# Tuning an antibody Fv against ribosomal protein uL24

The target is uL24, a protein of the large ribosomal subunit, here from the bacterial candidate phyla.

Target sequence: MIDYKMKIRKGDNVLVILGKDRGKSGLVERVVRENGKVVVTSVQTAKKHVKPGKKYPSGGIVEIQMPIPASNVMLICPSCGKSTRVGMDRSKERALRICVKCKKSVQTEVIK

Starting Fv: VH: QVQLQESGPGLVKPSETLSLTCTVSGFSIGEGMWHWVRQAPGKGLEWLGVIVGPINTKYNTPFTSRLTISVDTSKNQFSLKLSSVTAADTAVYYCARLDDAVFDHWGQGTLVTVSS VL: EIVLTQSPDFQSVTPKEKVTITCRASQSIGTDLHWYQQKPDQSPKLLIKHASTLESGIPSRFSGSGSGTDFTLTINSLEAEDAATYYCQQHDKYRSTFGQGTKLEIK

The site combines target strand residues, including Asn13, Leu15, Ser25 and Lys82, with loops around Pro78 to Cys80 and Cys102 to Thr108. VH covers the strands, VL reaches target Lys104, and both meet at the target's Pro78 loop. Numbering runs sequentially along each chain.

All structures and binding changes here come from computational prediction, and none was measured. Each mutant is compared with the parent, meaning the best design so far.

## Mutant 1

VH glycine 30 to asparagine, VH glutamate 31 to glutamine and VL lysine 93 to glycine are together predicted to be deleterious. In the parent's CDR-H1, the Gly30 backbone hydrogen-bonds to target Ser25 and Glu31 rests against target Leu15, while VL Lys93 in CDR-L3 only grazes the surface. The mutant cannot be placed reliably, and no single substitution can be blamed.

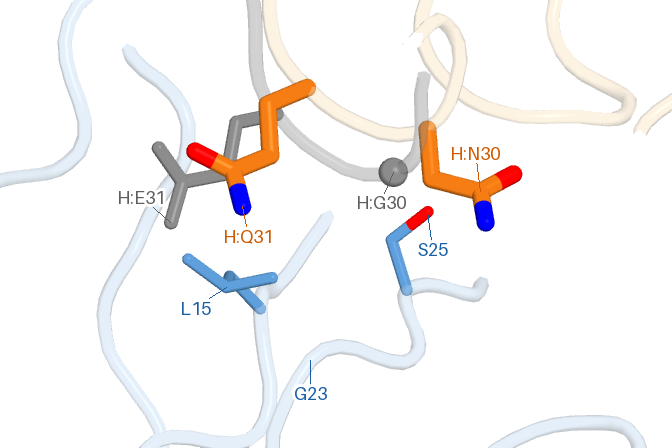
VH glycine 30 to asparagine and glutamate 31 to glutamine (old side chains gray, new orange), with target Leu15, Gly23 and Ser25 in blue. These views use one predicted model apiece and draw its polar contacts as dashes; the description keeps to bonds found in a majority of the models.

## Mutant 2

Combining VH asparagine 56 to serine, VH alanine 101 to leucine and VL lysine 93 to leucine is expected to hurt. VH Asn56 in CDR-H2 normally touches target Asn13, and VH Ala101 in CDR-H3 pairs its backbone with target Cys80. Leucine might crowd that pairing, but the model is too uncertain to tell.

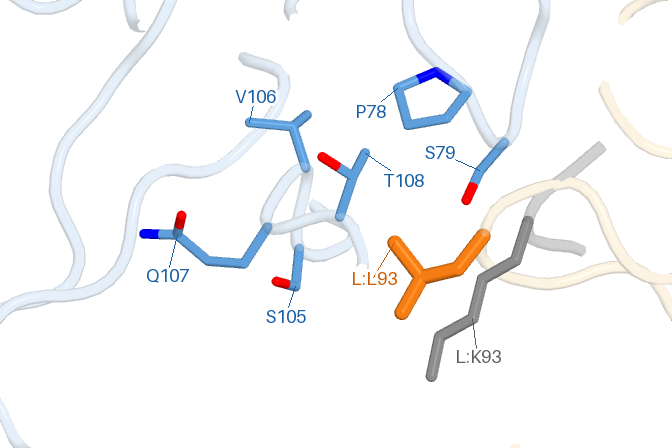
VL lysine 93 to leucine beside target Pro78, Ser79, Gln107 and Thr108.

## Mutant 3

On its own, VH methionine 33 to serine is predicted to be deleterious. This CDR-H1 methionine lies against target Pro78 and Gly81. A short, polar serine probably cannot replace that nonpolar packing, though there is no dependable structure to confirm it.

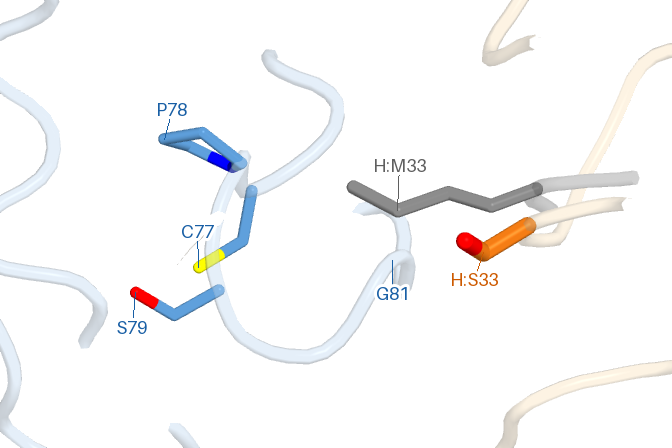
VH methionine 33 to serine near target Cys77, Pro78, Ser79 and Gly81.

## Mutant 4

This mutant carries VH aspartate 100 to asparagine, VL lysine 93 to serine and VL tyrosine 94 to asparagine, a set expected to hurt. In CDR-H3, VH Asp100 shares a backbone hydrogen bond with target Cys80 and leans on target Lys82. In CDR-L3, VL Tyr94 hydrogen-bonds to the target's Asn13 and Pro78 backbone, and covers Pro78 and Thr108. Either change could be costly, but the new contacts are unresolved.

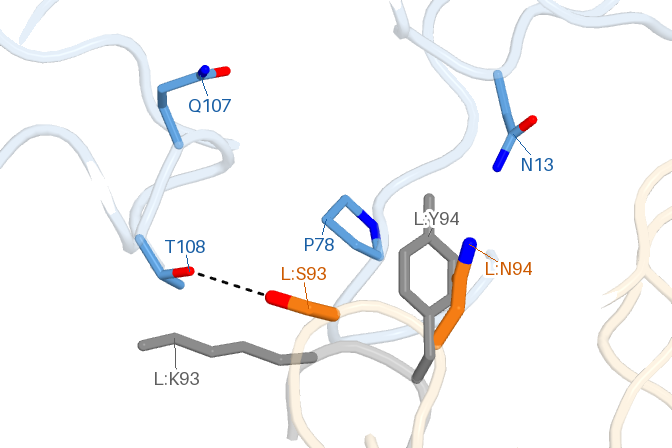
VL tyrosine 94 to asparagine and lysine 93 to serine, with target Asn13, Pro78, Gln107 and Thr108.

## Mutant 5

VL histidine 91 to threonine, in CDR-L3, is predicted to be neutral, so the parent stays. Threonine still touches target Ser79, but trades hydrogen bonds to the target's Pro78 and Ser79 backbone for a backbone hydrogen bond to target Lys104. VL Asp92 loses its bond to target Ser79 while VL Lys93 gains one, and VH Leu98 and Ala101 settle against target Cys80. The gains and losses seem to cancel.

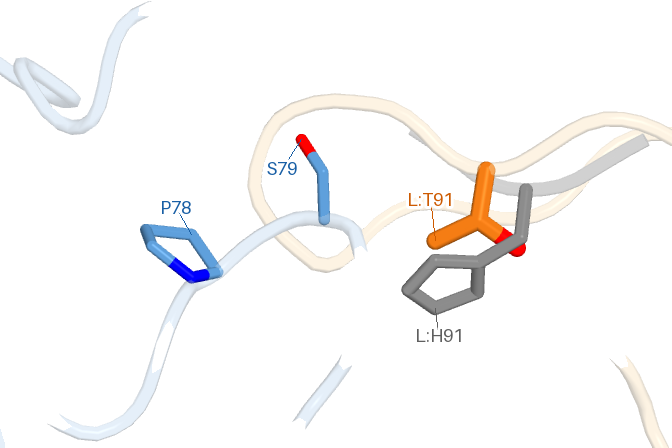
VL histidine 91 to threonine next to target Pro78 and Ser79.

## Mutant 6

Changing VH glycine 30 to histidine, glycine 53 to isoleucine and proline 54 to phenylalanine is expected to hurt. All three original residues lie near target Ser25, and VH Pro54 also meets target Gly26. No trustworthy complex emerges. Replacing a glycine-proline pair with bulky residues may reshape CDR-H2, although that effect is not isolated.

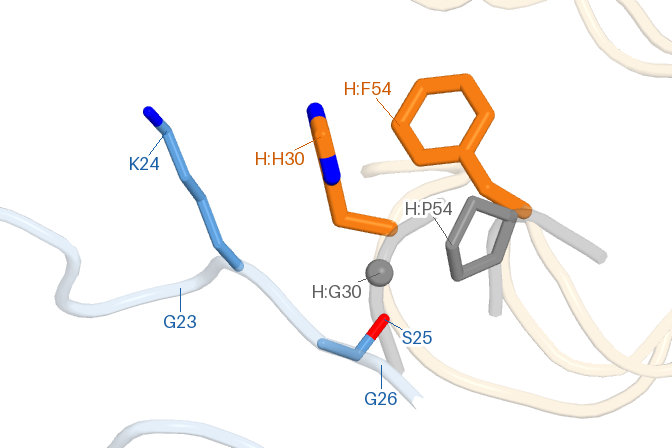
VH glycine 30 to histidine and proline 54 to phenylalanine along target Gly23 to Gly26.

## Mutant 7

VH asparagine 56 to phenylalanine is predicted to be strongly beneficial, and this mutant becomes the parent. Both side chains sit against target Asn13, so the contacts do not explain the gain. The aromatic ring plausibly offers a broader packing surface that is easier to bury than an amide.

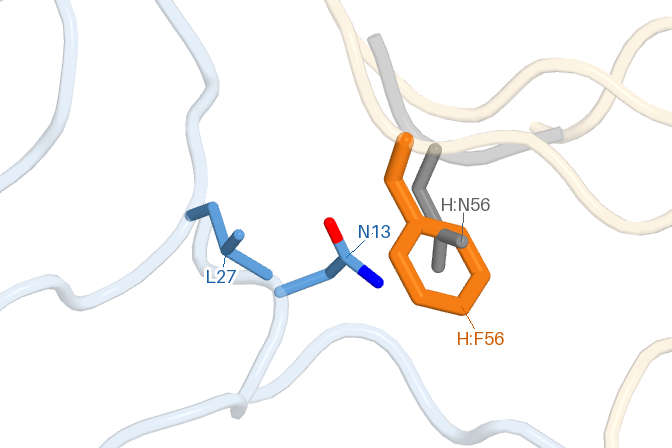
VH asparagine 56 to phenylalanine near target Asn13 and Leu27.

## Mutant 8

Together, VH glutamate 31 to leucine, VH leucine 98 to histidine and VL tyrosine 94 to methionine are expected to hurt badly. VH Glu31 contacts target Leu15, while VH Leu98 in CDR-H3 only brushes target Cys80 and Gly81. Methionine lacks the ring and hydroxyl of VL Tyr94, which is one possible cause, but the mutant's placement is uncertain.

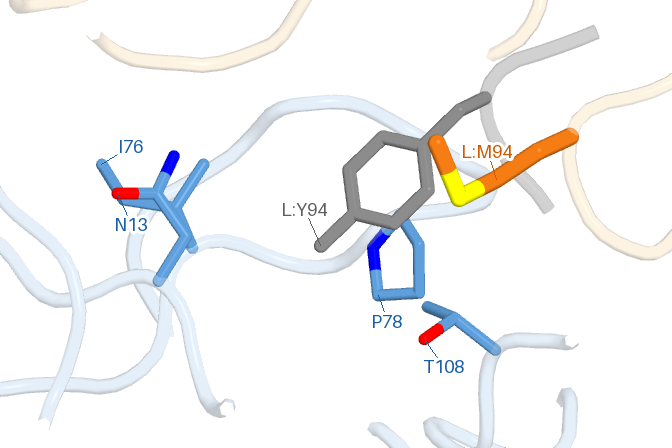
VL tyrosine 94 to methionine among target Asn13, Ile76, Pro78 and Thr108.

## Mutant 9

VH glycine 30 to serine, methionine 33 to phenylalanine and valine 52 to tyrosine are jointly predicted to be highly deleterious. VH Val52 in CDR-H2 fits against target Asn13 and Ile76, and VH Met33 against target Pro78 and Gly81. Two aromatic rings may overfill this region, though no reliable model shows it.

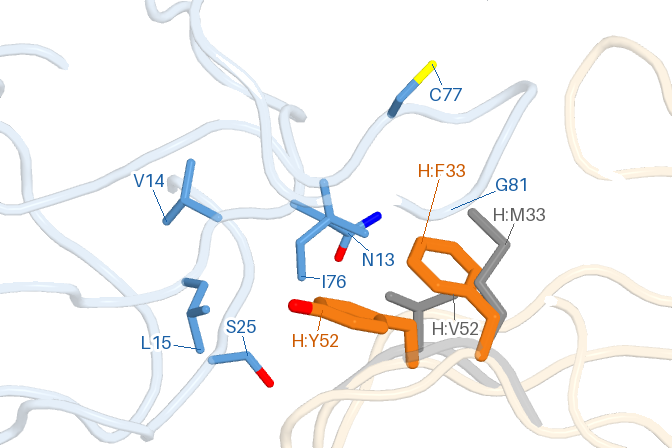
VH methionine 33 to phenylalanine and valine 52 to tyrosine, overlaid on the parent's pose near target Asn13, Ile76 and Gly81.

## Mutant 10

The single substitution VH aspartate 100 to glutamine is expected to hurt severely. The parent's contacts with target Cys80 and Lys82 give way to an uncertain arrangement. Glutamine is longer and uncharged, which suggests that a short acid suits the space beside that lysine.

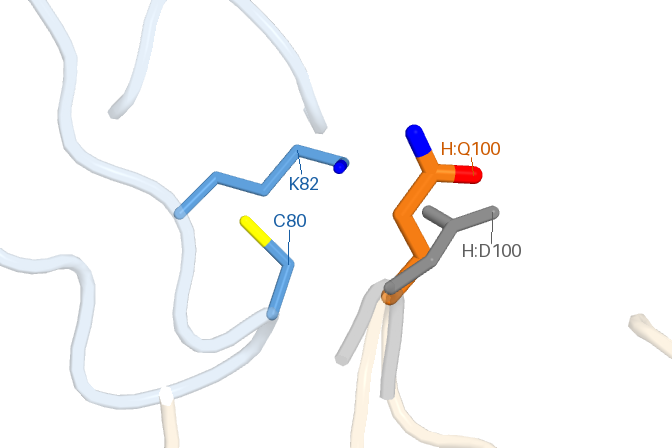
VH aspartate 100 to glutamine beside target Cys80 and Lys82.

## Mutant 11

With VH alanine 101 to methionine, VL lysine 93 to leucine and VL tyrosine 94 to lysine, the effect is predicted to be strongly deleterious. In this parent, VL Lys93 hydrogen-bonds to the target backbone at Pro78 and Gln107 and touches target Thr108. The mutant's contacts cannot be assigned. Extra bulk near target Cys80 and the loss of the ring over target Pro78 are both plausible causes.

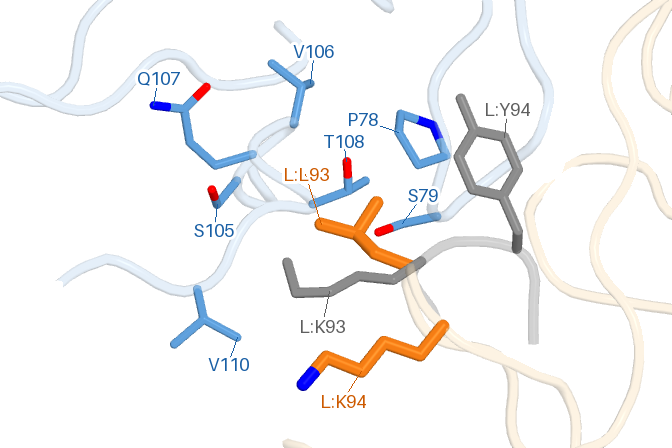
VL lysine 93 to leucine and tyrosine 94 to lysine, overlaid on the parent's pose near target Pro78, Gln107 and Thr108.

## Mutant 12

VH glycine 30 to asparagine, now alone, is expected to help and is carried forward. The backbone hydrogen bond to target Ser25 survives, and the new amide adds one to the backbone of target Gly23, a likely source of the gain. VH Pro54 also gains packing against target Ser25. Mutant 1 included this substitution too, so its result probably reflects the accompanying changes or the earlier parent.

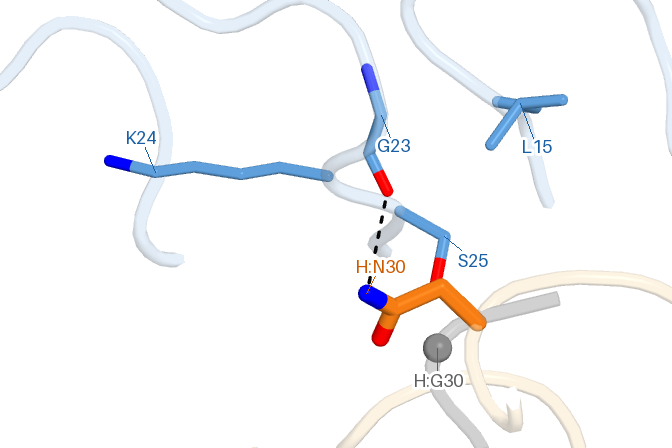
VH glycine 30 to asparagine with target Leu15, Gly23, Lys24 and Ser25.

## Mutant 13

VH aspartate 100 to leucine is predicted to be deleterious. Leucine keeps both original contacts and adds packing against target Cys80. VH Asp99 also gains packing with target Lys82, and VL Lys93 a hydrogen bond to target Gln107. These additions do not explain the decline, but as with glutamine, losing a negative charge near the lysine may matter.

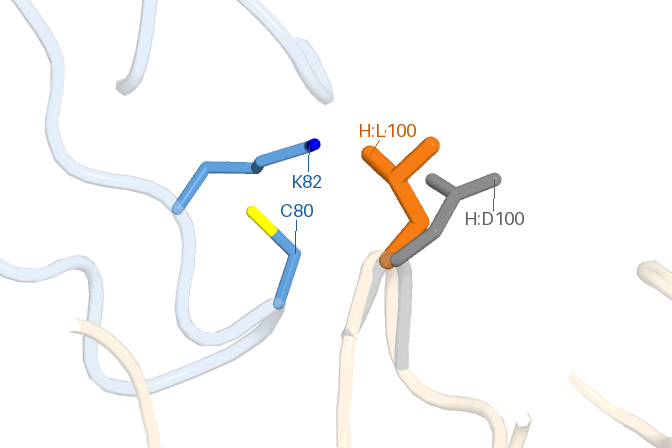
VH aspartate 100 to leucine beside target Cys80 and Lys82.

## Mutant 14

VH aspartate 100 to glutamate, VL aspartate 32 to proline and VL aspartate 92 to phenylalanine are expected to hurt greatly in combination. VL Asp32 in CDR-L1 and VL Asp92 in CDR-L3 both form salt bridges with target Lys104, which neither replacement can do. Glutamate keeps its charge but adds length near target Lys82. With no credible complex, these effects cannot be separated.

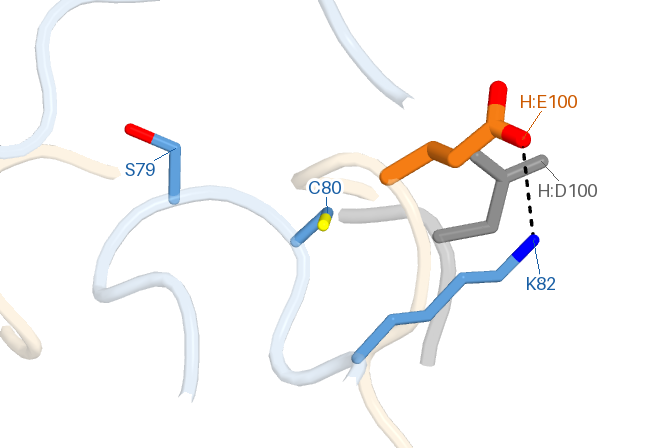
VH aspartate 100 to glutamate near target Ser79, Cys80 and Lys82.

## Mutant 15

VH alanine 101 to tryptophan is predicted to be highly deleterious. The indole spreads over target Ser79, Cys80, Cys102 and Lys104, but the backbone hydrogen bond to target Cys80 disappears, as does the salt bridge between VL Asp92 and target Lys104. The added bulk appears to displace polar interactions worth more than the new packing.

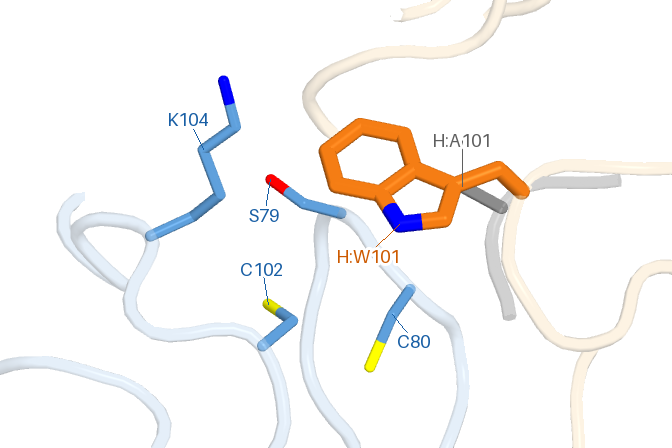
VH alanine 101 to tryptophan among target Ser79, Cys80, Cys102 and Lys104.

## Mutant 16

VH glycine 32 to leucine, VL aspartate 32 to phenylalanine and VL lysine 93 to tyrosine are together expected to help, and all are kept. VH Gly32 in CDR-H1 only skims target Ile76 and Gly81, whereas leucine reaches target Lys82. VL Phe32 gives up a salt bridge but lies against target Cys102 and Lys104. VL Tyr93 exchanges a backbone hydrogen bond with target Pro78 for packing against it and target Gln107. Broader nonpolar contact may outweigh the lost bonds, but no one substitution can take the credit.

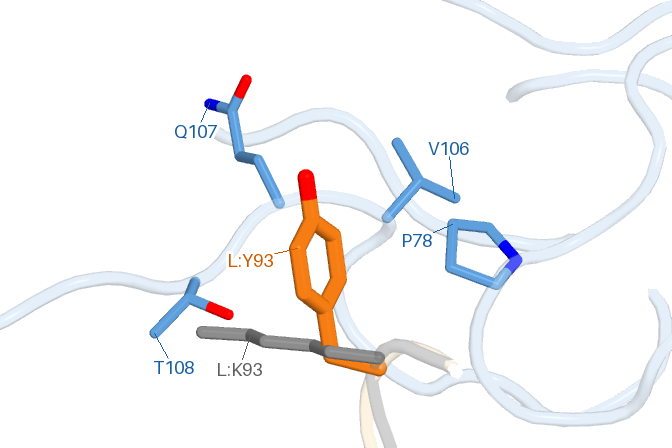
VL lysine 93 to tyrosine with target Pro78, Val106, Gln107 and Thr108.

## What uL24 wants from a binder

The best design is mutant 16, predicted to bind far better than the starting Fv. It carries VH Asn30, Leu32 and Phe56 with VL Phe32 and Tyr93.

Final Fv: VH: QVQLQESGPGLVKPSETLSLTCTVSGFSINELMWHWVRQAPGKGLEWLGVIVGPIFTKYNTPFTSRLTISVDTSKNQFSLKLSSVTAADTAVYYCARLDDAVFDHWGQGTLVTVSS VL: EIVLTQSPDFQSVTPKEKVTITCRASQSIGTFLHWYQQKPDQSPKLLIKHASTLESGIPSRFSGSGSGTDFTLTINSLEAEDAATYYCQQHDYYRSTFGQGTKLEIK

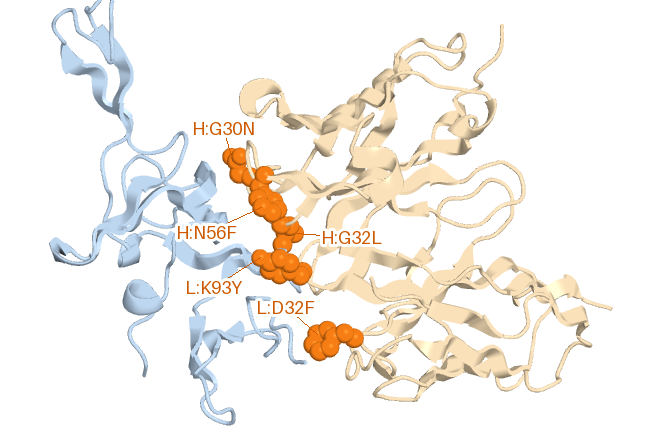
The final complex, with the target pale blue, the binder pale orange and side chains that differ from the start as orange spheres.

At the target's Pro78 to Lys82 stretch, the predictions favor methionine at VH 33, aspartates at VH 99 and 100, and a small residue at VH 101. These provide packing, a salt bridge from VH Asp99 to target Lys82, and backbone pairing with target Cys80. The modelled interface also keeps VL Tyr94 across target Asn13 and Pro78, and VL Asp92 paired with target Lys104, although neither is tested alone. VL 91 accepts histidine or threonine.

Around that core, the predictions favor an aromatic ring at VH 56 against target Asn13, and an amide at VH 30 that can reach the backbone of target Gly23. Leucine at VH 32 and aromatics at VL 32 and 93 are favored as a group.

They argue against shrinking VH Met33 to serine, swapping VH Asp100 for an uncharged residue, or putting a large ring at VH 101, even when the substitution adds contacts.